# Substitutions in a nanobody against a STAS domain-containing protein

The target was a STAS domain-containing protein from Acidobacteriaceae; the sequence used may be one domain of it.

Target sequence: MLRITVDENPETVVIKLEGRVAGPWAVELGRLWEEKAPVVAKKKLAIDLRETTFADAGGMRVLKTIYSQTGAALLTGTPWTEYLAEEVARKNEQQTELEG

Starting nanobody, numbered sequentially like the target: QVQLQESGGGLVQSGGSLRLSCAASRNIYQFNSMGWYRQAPGNQRELVASIRGNGAATYVDSVKGRFTISRDIAENTVYLQMNSLNPEDTAVYYCKGDLWLGDGTEDYWGKGTQVTVSS

Every structure and every binding effect described here was inferred by computation, and none was observed in an experiment.

## Round 1: G53D

For variant G53D, the predicted change in affinity was a loss. The template here was the starting nanobody, whose Gly53, in CDR2, gave a backbone hydrogen bond to the target's Tyr67. Asp53 gave that up and formed a salt bridge with the target's Lys44 instead, and the binder settled in a different pose. Opposite charges should attract, but Asp98 of the binder already paired with Lys44 in the template, so the second acid probably added too little to pay for the rearrangement. Gly53 stayed.

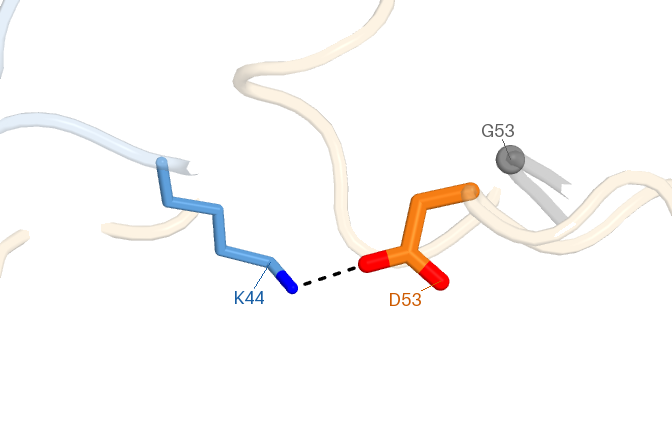
Close-up of G53D with the target's Lys44, the old binder laid onto the new pose; the old side chain is gray, the new one orange and the target's residues blue. The close-ups each come from a single predicted structure, whose polar contacts are dashed; some don't hold up in repeat predictions, and the text doesn't count them.

## Round 2: G53D and G102R

The double mutant G53D, G102R was classed by the prediction as strongly affinity-reducing. It paired the same CDR2 aspartate with an arginine in CDR3, where Gly102 had made no steady contact with the target. The model could not place this variant reliably, so its contacts cannot be read. G53D had already been unfavorable alone, but how much the arginine added is unknown. The template was unchanged.

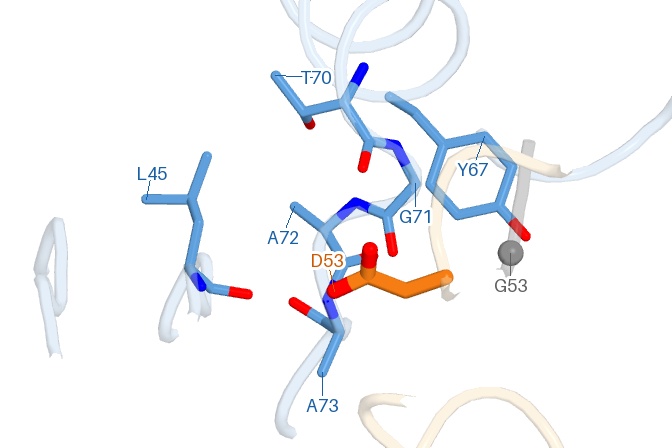
Close-up of G53D from the double variant, laid onto the earlier design's pose, with the target's Leu45, Tyr67, Thr70, Gly71, Ala72 and Ala73.

## Round 3: L101T

Within the binder, the L101T change was predicted to leave affinity for the target essentially unaltered. Leu101 sits in CDR3, yet it had no lasting contact with the target, and neither did Thr101. Exchanging a greasy side chain for a smaller, polar one probably mattered little because the target was not there to feel it. With nothing gained, Leu101 was kept.

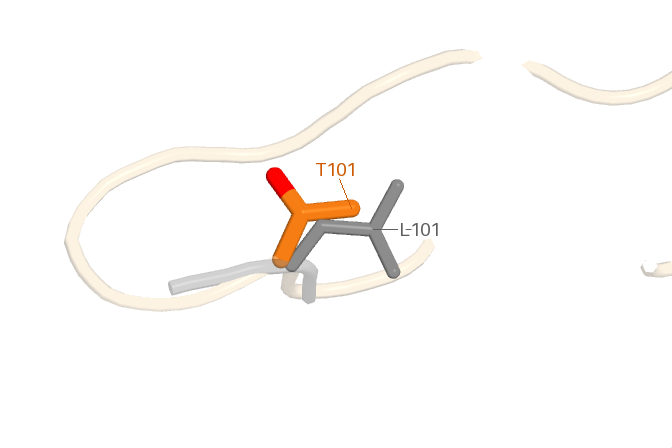
Close-up of L101T; no target residue is close enough to be drawn.

## Round 4: N32Q and G53L

Carrying N32Q and G53L, the binder was predicted to interact with the target more weakly than the template did. Both positions kept their main contacts: residue 32, in CDR1, still lay against the target's Lys44, and residue 53 still gave its backbone hydrogen bond to Tyr67. The losses were in the neighbors. Asn54 no longer touched the target's Thr70, and the framework residue Arg71 lost its hydrogen bond to Tyr67. The bulk of Leu53 may have disturbed them, but the two substitutions were not separated. Neither was carried forward.

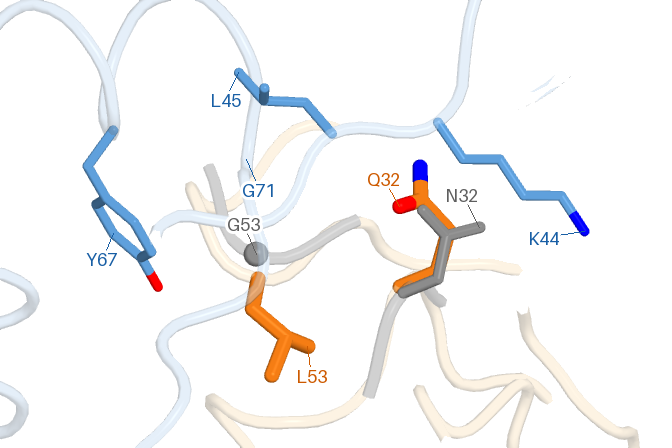
Close-up of N32Q and G53L with the target's Lys44, Leu45, Tyr67 and Gly71.

## Round 5: G53F

G53F was the next substitution whose consequences were computed, and predicted binding worsened. Phe53 only grazed the target's Tyr67 and Gly71, and the backbone hydrogen bond that Gly53 had given to Tyr67 was gone. So was the one from the binder's Arg71 to the same tyrosine. A large aromatic ring replaced a residue with no side chain at all, and it probably crowded this spot without finding a surface to rest on. The template kept its glycine.

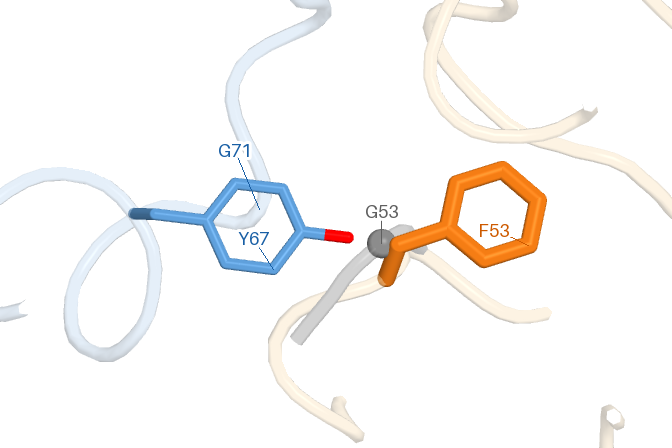
Close-up of G53F with the target's Tyr67 and Gly71.

## Round 6: Y29I and D103T

For the variant Y29I, D103T, the prediction was parity in affinity. In CDR1, Ile29 kept the backbone-to-backbone hydrogen bond with the target's Leu74 and the contacts with Leu74 and Ala85, but no longer reached Thr76. In CDR3, Asp103 had sat near the target's Asp7, a pairing of like charges. Thr103 removed that charge, and its backbone gained a hydrogen bond to the target's Thr12. A small loss at one site and a small gain at the other may have canceled, though the pair cannot show this. The template stood.

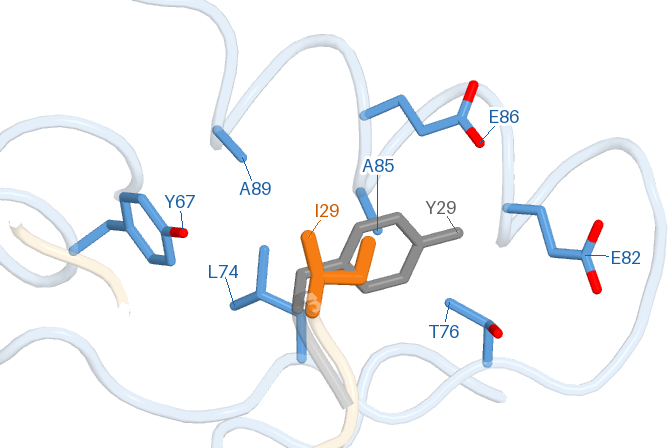
Close-up of Y29I with the target's Tyr67, Leu74, Thr76, Glu82, Ala85, Glu86 and Ala89.

## Round 7: F31L

The F31L mutant was classed by the prediction as affinity-reducing. Phe31, in CDR1, had only skimmed the target's Ala73, and Leu31 did the same. The one recorded difference was at a distance, where Asn54 lost its contact with the target's Thr70. Those contacts account for little of the result. Loss of the aromatic ring may have mattered in some way they do not capture. Phe31 remained in the template.

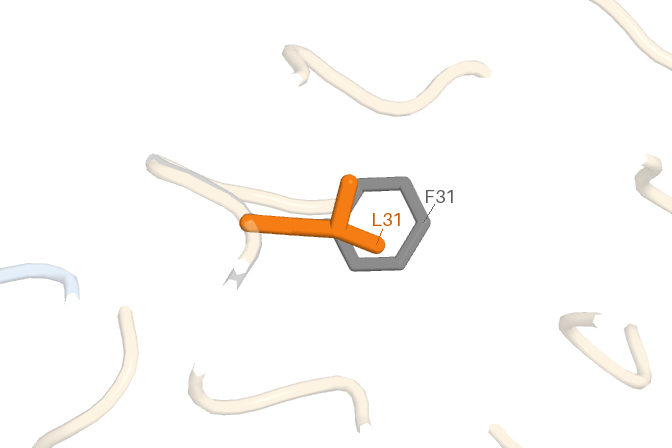
Close-up of F31L; no target residue is close enough to be drawn.

## Round 8: N54Q

Within the binder, the N54Q change was predicted not to shift affinity for the target appreciably. In CDR2, the side chain of Asn54 had hydrogen-bonded to the backbone of the target's Ser68 while touching Ser68, Thr70 and Gly71. The longer Gln54 reached the backbone of Arg90 instead and lay against Tyr67 and Ser68. Both residues carry the same amide group, so one hydrogen bond was probably traded for a similar one. Asn54 was retained.

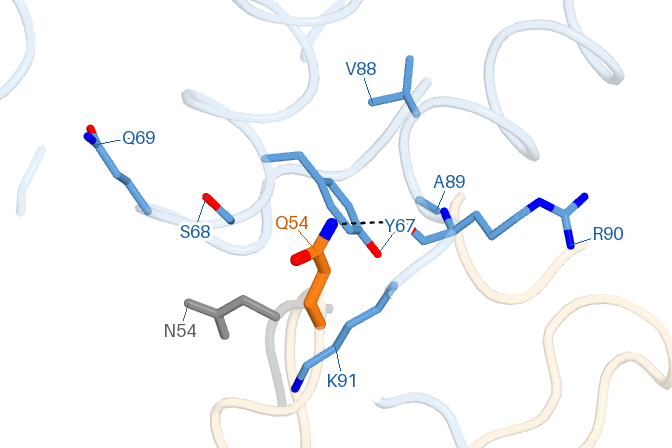
Close-up of N54Q with the target's Tyr67, Ser68, Gln69, Val88, Ala89, Arg90 and Lys91.

## Round 9: N54R and D98P

Carrying N54R and D98P, the binder was predicted to interact far more weakly with the target than the template did. The template's Asn54 had the contacts just described, and its Asp98, in CDR3, formed a salt bridge with the target's Lys44. No dependable arrangement emerged for the variant, so what Arg54 did is unknown. Proline has no charge and could not have kept the salt bridge, which is a likely part of the damage, but the two changes were never tested apart. Both were dropped.

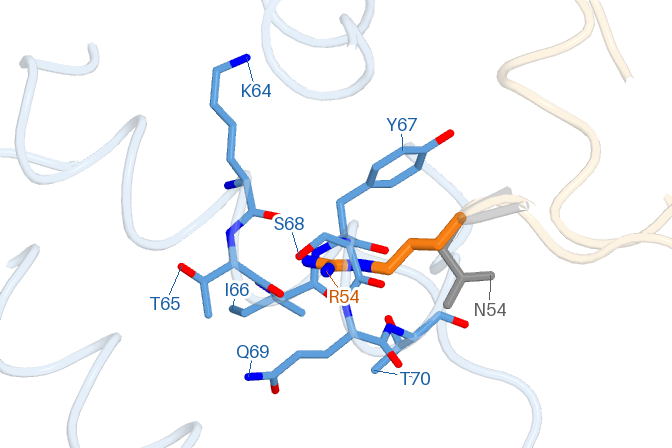
Close-up of N54R, laid onto the earlier design's pose, with the target's Lys64, Thr65, Ile66, Tyr67, Ser68, Gln69 and Thr70.

## Round 10: Q30Y

Q30Y, in CDR1, came next, and its predicted consequence was that binding worsened. On contacts alone this is surprising. Gln30 had made one hydrogen bond to the target's Thr76. Tyr30 kept a hydrogen bond to Thr76, added one to that residue's backbone, and rested on Leu75 and Thr76, while the neighboring Tyr29 gained contact with Ala89. Nothing in this list explains the loss; more contacts did not mean a better prediction. Gln30 stayed in the template.

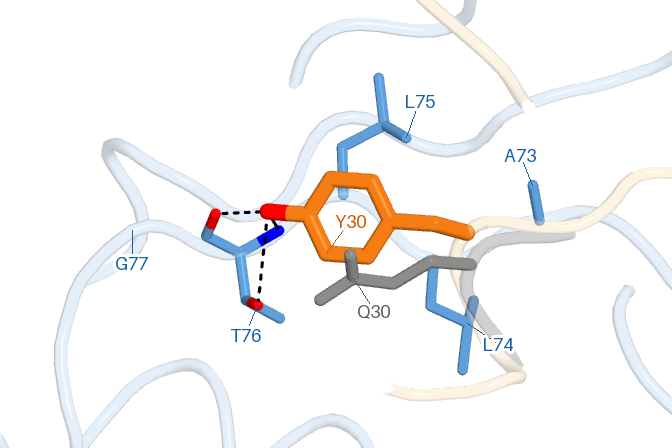
Close-up of Q30Y with the target's Ala73, Leu74, Leu75, Thr76 and Gly77.

## Round 11: N32K

For variant N32K, the predicted change in affinity was a large loss. Asn32 had lain against the target's Lys44, so the substitution brought a second positive charge to a place where the target already had one. Repulsion between the two lysines is the probable reason. The model gave no trustworthy position for Lys32, so the clash is inferred rather than seen. The template kept Asn32.

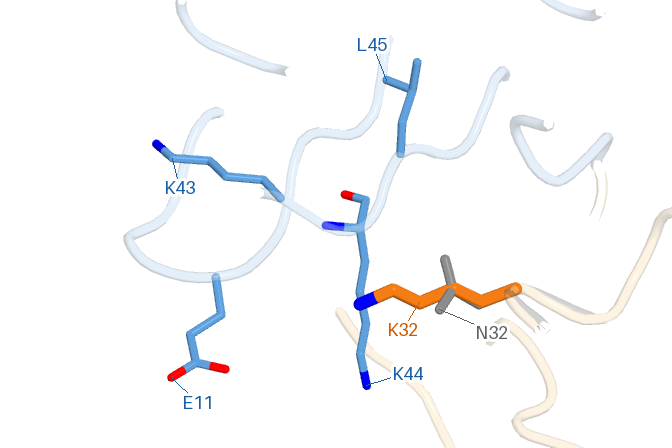
Close-up of N32K, laid onto the earlier design's pose, with the target's Glu11, Lys43, Lys44 and Leu45.

## Round 12: Y29L and F31W

The double mutant Y29L, F31W was classed by the prediction as affinity-enhancing. Leu29 kept the backbone pairing with the target's Leu74 and spread over Tyr67, Leu74, Ala85, Glu86 and Ala89, a wider set than Tyr29 had touched. Trp31, like Phe31, just brushed Ala73. Gln30 lost its earlier hydrogen bond to Thr76. The broader contact of the greasy Leu29 may have helped, but the pair alone cannot divide the credit. Both substitutions entered the template.

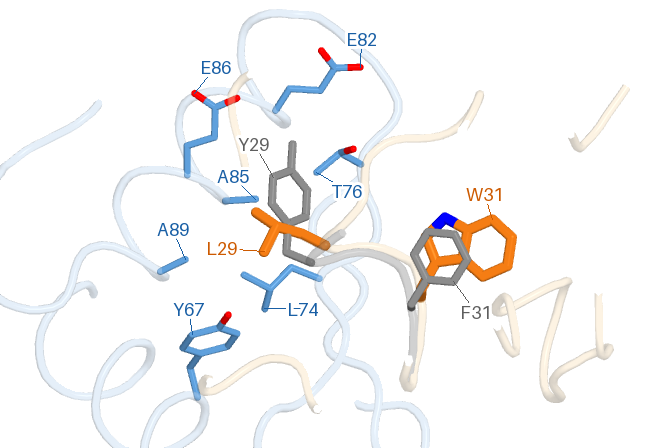
Close-up of Y29L and F31W with the target's Tyr67, Leu74, Thr76, Glu82, Ala85, Glu86 and Ala89.

## Round 13: Q30N

Within the new template, the Q30N change was predicted to increase the binder's affinity for the target. Gln30's side chain now hydrogen-bonded to the backbone of the target's Thr76. Asn30 made two hydrogen bonds, one to the backbone of Leu74 and one to Thr76. The shorter side chain kept the amide, and probably suited this edge of the target better. Asn30 joined Leu29 and Trp31 in the template.

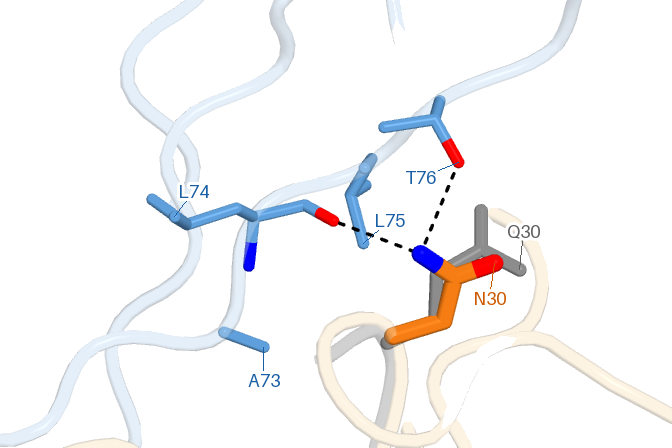
Close-up of Q30N with the target's Ala73, Leu74, Leu75 and Thr76.

## Round 14: N30T and N32V

Carrying N30T and N32V, the binder was predicted to interact with the target much more weakly than the template did. Thr30 made neither of Asn30's hydrogen bonds and merely skimmed Ala73 and Leu74. Val32 had only slight contact with Lys44, Gly71 and Ala73, where Asn32 had lain firmly against Lys44. Asp103 also moved away from the target's Asp7, which should not have hurt. Loss of two polar amides is the likely cause, with their shares unresolved. Both asparagines were kept.

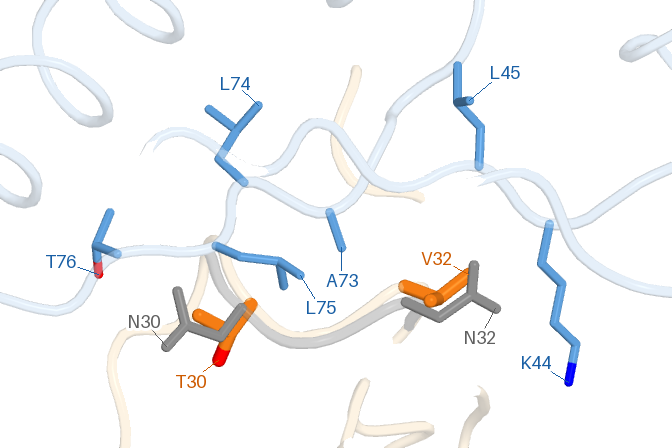
Close-up of N30T and N32V with the target's Lys44, Leu45, Ala73, Leu74, Leu75 and Thr76.

## Round 15: L29I

L29I was tested alone, and predicted binding worsened. Ile29 held the backbone pairing with Leu74 and the contacts with Leu74, Ala85 and Ala89, but lost the one with Glu86. Leucine and isoleucine are equally greasy and have the same number of atoms, so the difference probably lay in the shape of the side chain. Leu29 stayed in place.

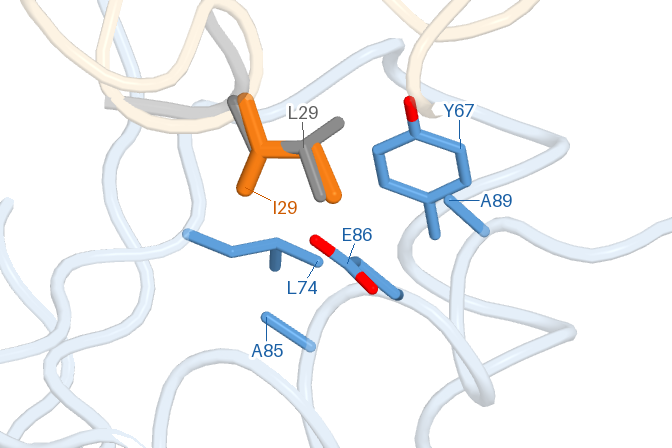
Close-up of L29I with the target's Tyr67, Leu74, Ala85, Glu86 and Ala89.

## Round 16: G55T

For variant G55T, the predicted change in affinity was a gain. Gly55, in CDR2, had made no steady contact; Thr55 rested on the target's Thr70. Its neighbors also engaged more: Arg52 touched Gly71, while Asn54 hydrogen-bonded to the backbone of Ala89 and lay against Lys91. A small side chain probably filled space that glycine had left empty. Thr55 was added to the template.

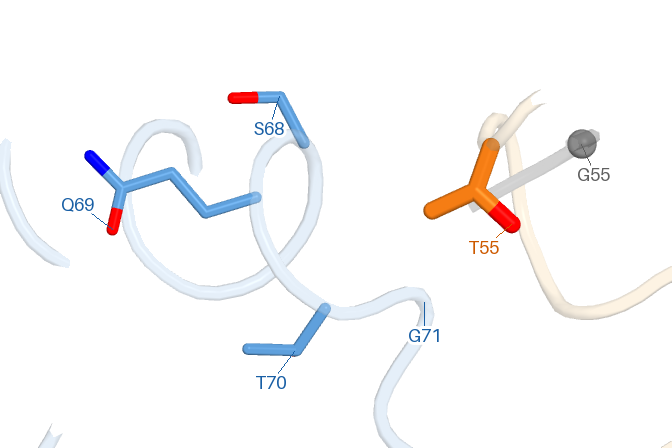
Close-up of G55T with the target's Ser68, Gln69, Thr70 and Gly71, the old binder laid onto the new pose.

## Round 17: L29Y

The L29Y mutant, which restored the starting residue at this position, was classed by the prediction as strongly affinity-reducing. Tyr29 itself kept every contact Leu29 had made. The changes were next to it: Asn30 exchanged its hydrogen bonds to the backbone of Leu74 and to Thr76 for a single one to the backbone of Thr76, and Asn54 no longer touched Tyr67. The larger tyrosine may have pushed Asn30 out of its preferred place. Leu29 was retained.

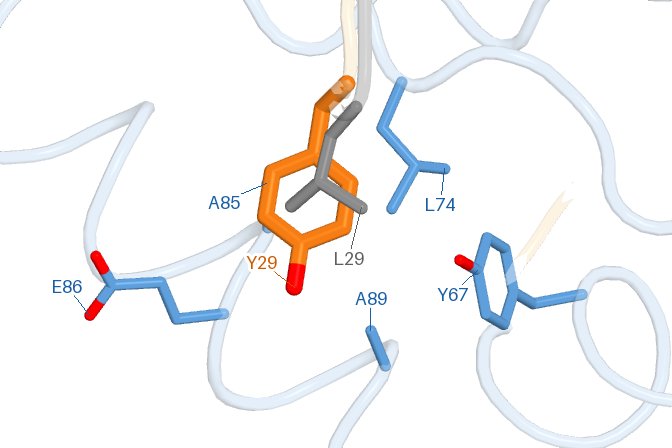
Close-up of L29Y with the target's Tyr67, Leu74, Ala85, Glu86 and Ala89.

## Round 18: R52H and G53Y

Within the binder, the paired change R52H, G53Y was predicted to decrease affinity for the target greatly. His52 lost the contact Arg52 had made with Gly71, and Tyr53 just grazed Thr70 and Gly71. Around them, Asn54 lost its hydrogen bond to the backbone of Ala89 and its contact with Lys91, and Thr55 came off Thr70. Asn30 gained a hydrogen bond to the backbone of Thr76, evidently not enough to compensate. The bulky Tyr53 probably disrupted CDR2, though His52 may share the blame. Neither was adopted.

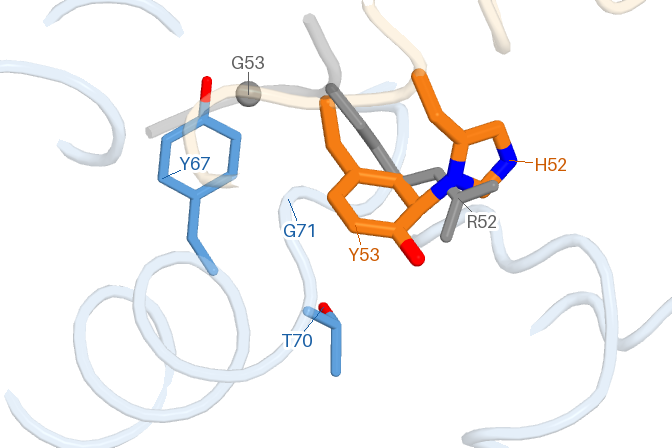
Close-up of R52H and G53Y with the target's Tyr67, Thr70 and Gly71.

## The final design

The best design was therefore the template from the G55T round, carrying Y29L, Q30N, F31W and G55T. It was predicted to bind far better than the starting nanobody, with a confidently modeled interface.

Final sequence: QVQLQESGGGLVQSGGSLRLSCAASRNILNWNSMGWYRQAPGNQRELVASIRGNTAATYVDSVKGRFTISRDIAENTVYLQMNSLNPEDTAVYYCKGDLWLGDGTEDYWGKGTQVTVSS

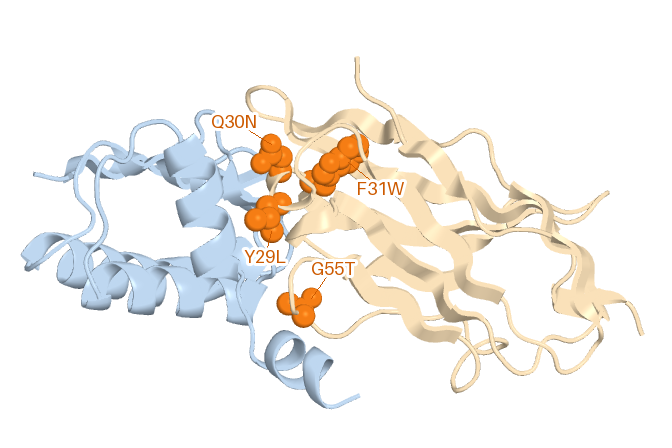
The whole final complex, target in pale blue and binder in pale orange, with the side chains that differ from the start shown as orange spheres.

## What this target wants from a binder

The predictions favor a CDR1 that runs along the target's Leu74 and is finely matched to it. Position 29 wants leucine: isoleucine and tyrosine were both predicted to be worse once the improved template was in place. Position 30 wants the short amide of asparagine, which outdid glutamine; tyrosine also lost to glutamine, and threonine failed alongside a second change. Position 31 seems to want an aromatic residue, since leucine was unfavorable, but tryptophan was tested only together with Leu29. Position 32, beside Lys44, favors asparagine, and a positive charge there is best avoided.

In CDR2, the predictions favor glycine at position 53. Aspartate and phenylalanine each lost alone, and leucine and tyrosine lost in pairs. Two residues along, a small side chain is welcome, as Thr55 showed against Thr70. Position 54 tolerates either amide, asparagine or glutamine.

In CDR3, Asp98 offers the negative charge that Lys44 invites, though it was replaced only in combination. Trp100 covers the strand surface from Thr12 to Leu75, and Thr105 adds a hydrogen bond to Lys44; neither was varied, so their value is read from contacts alone. Position 101 appears free to change.

The broader caution is to avoid bulk beside Tyr67 and Gly71 and extra positive charge near Lys44, and not to judge a substitution by its number of contacts.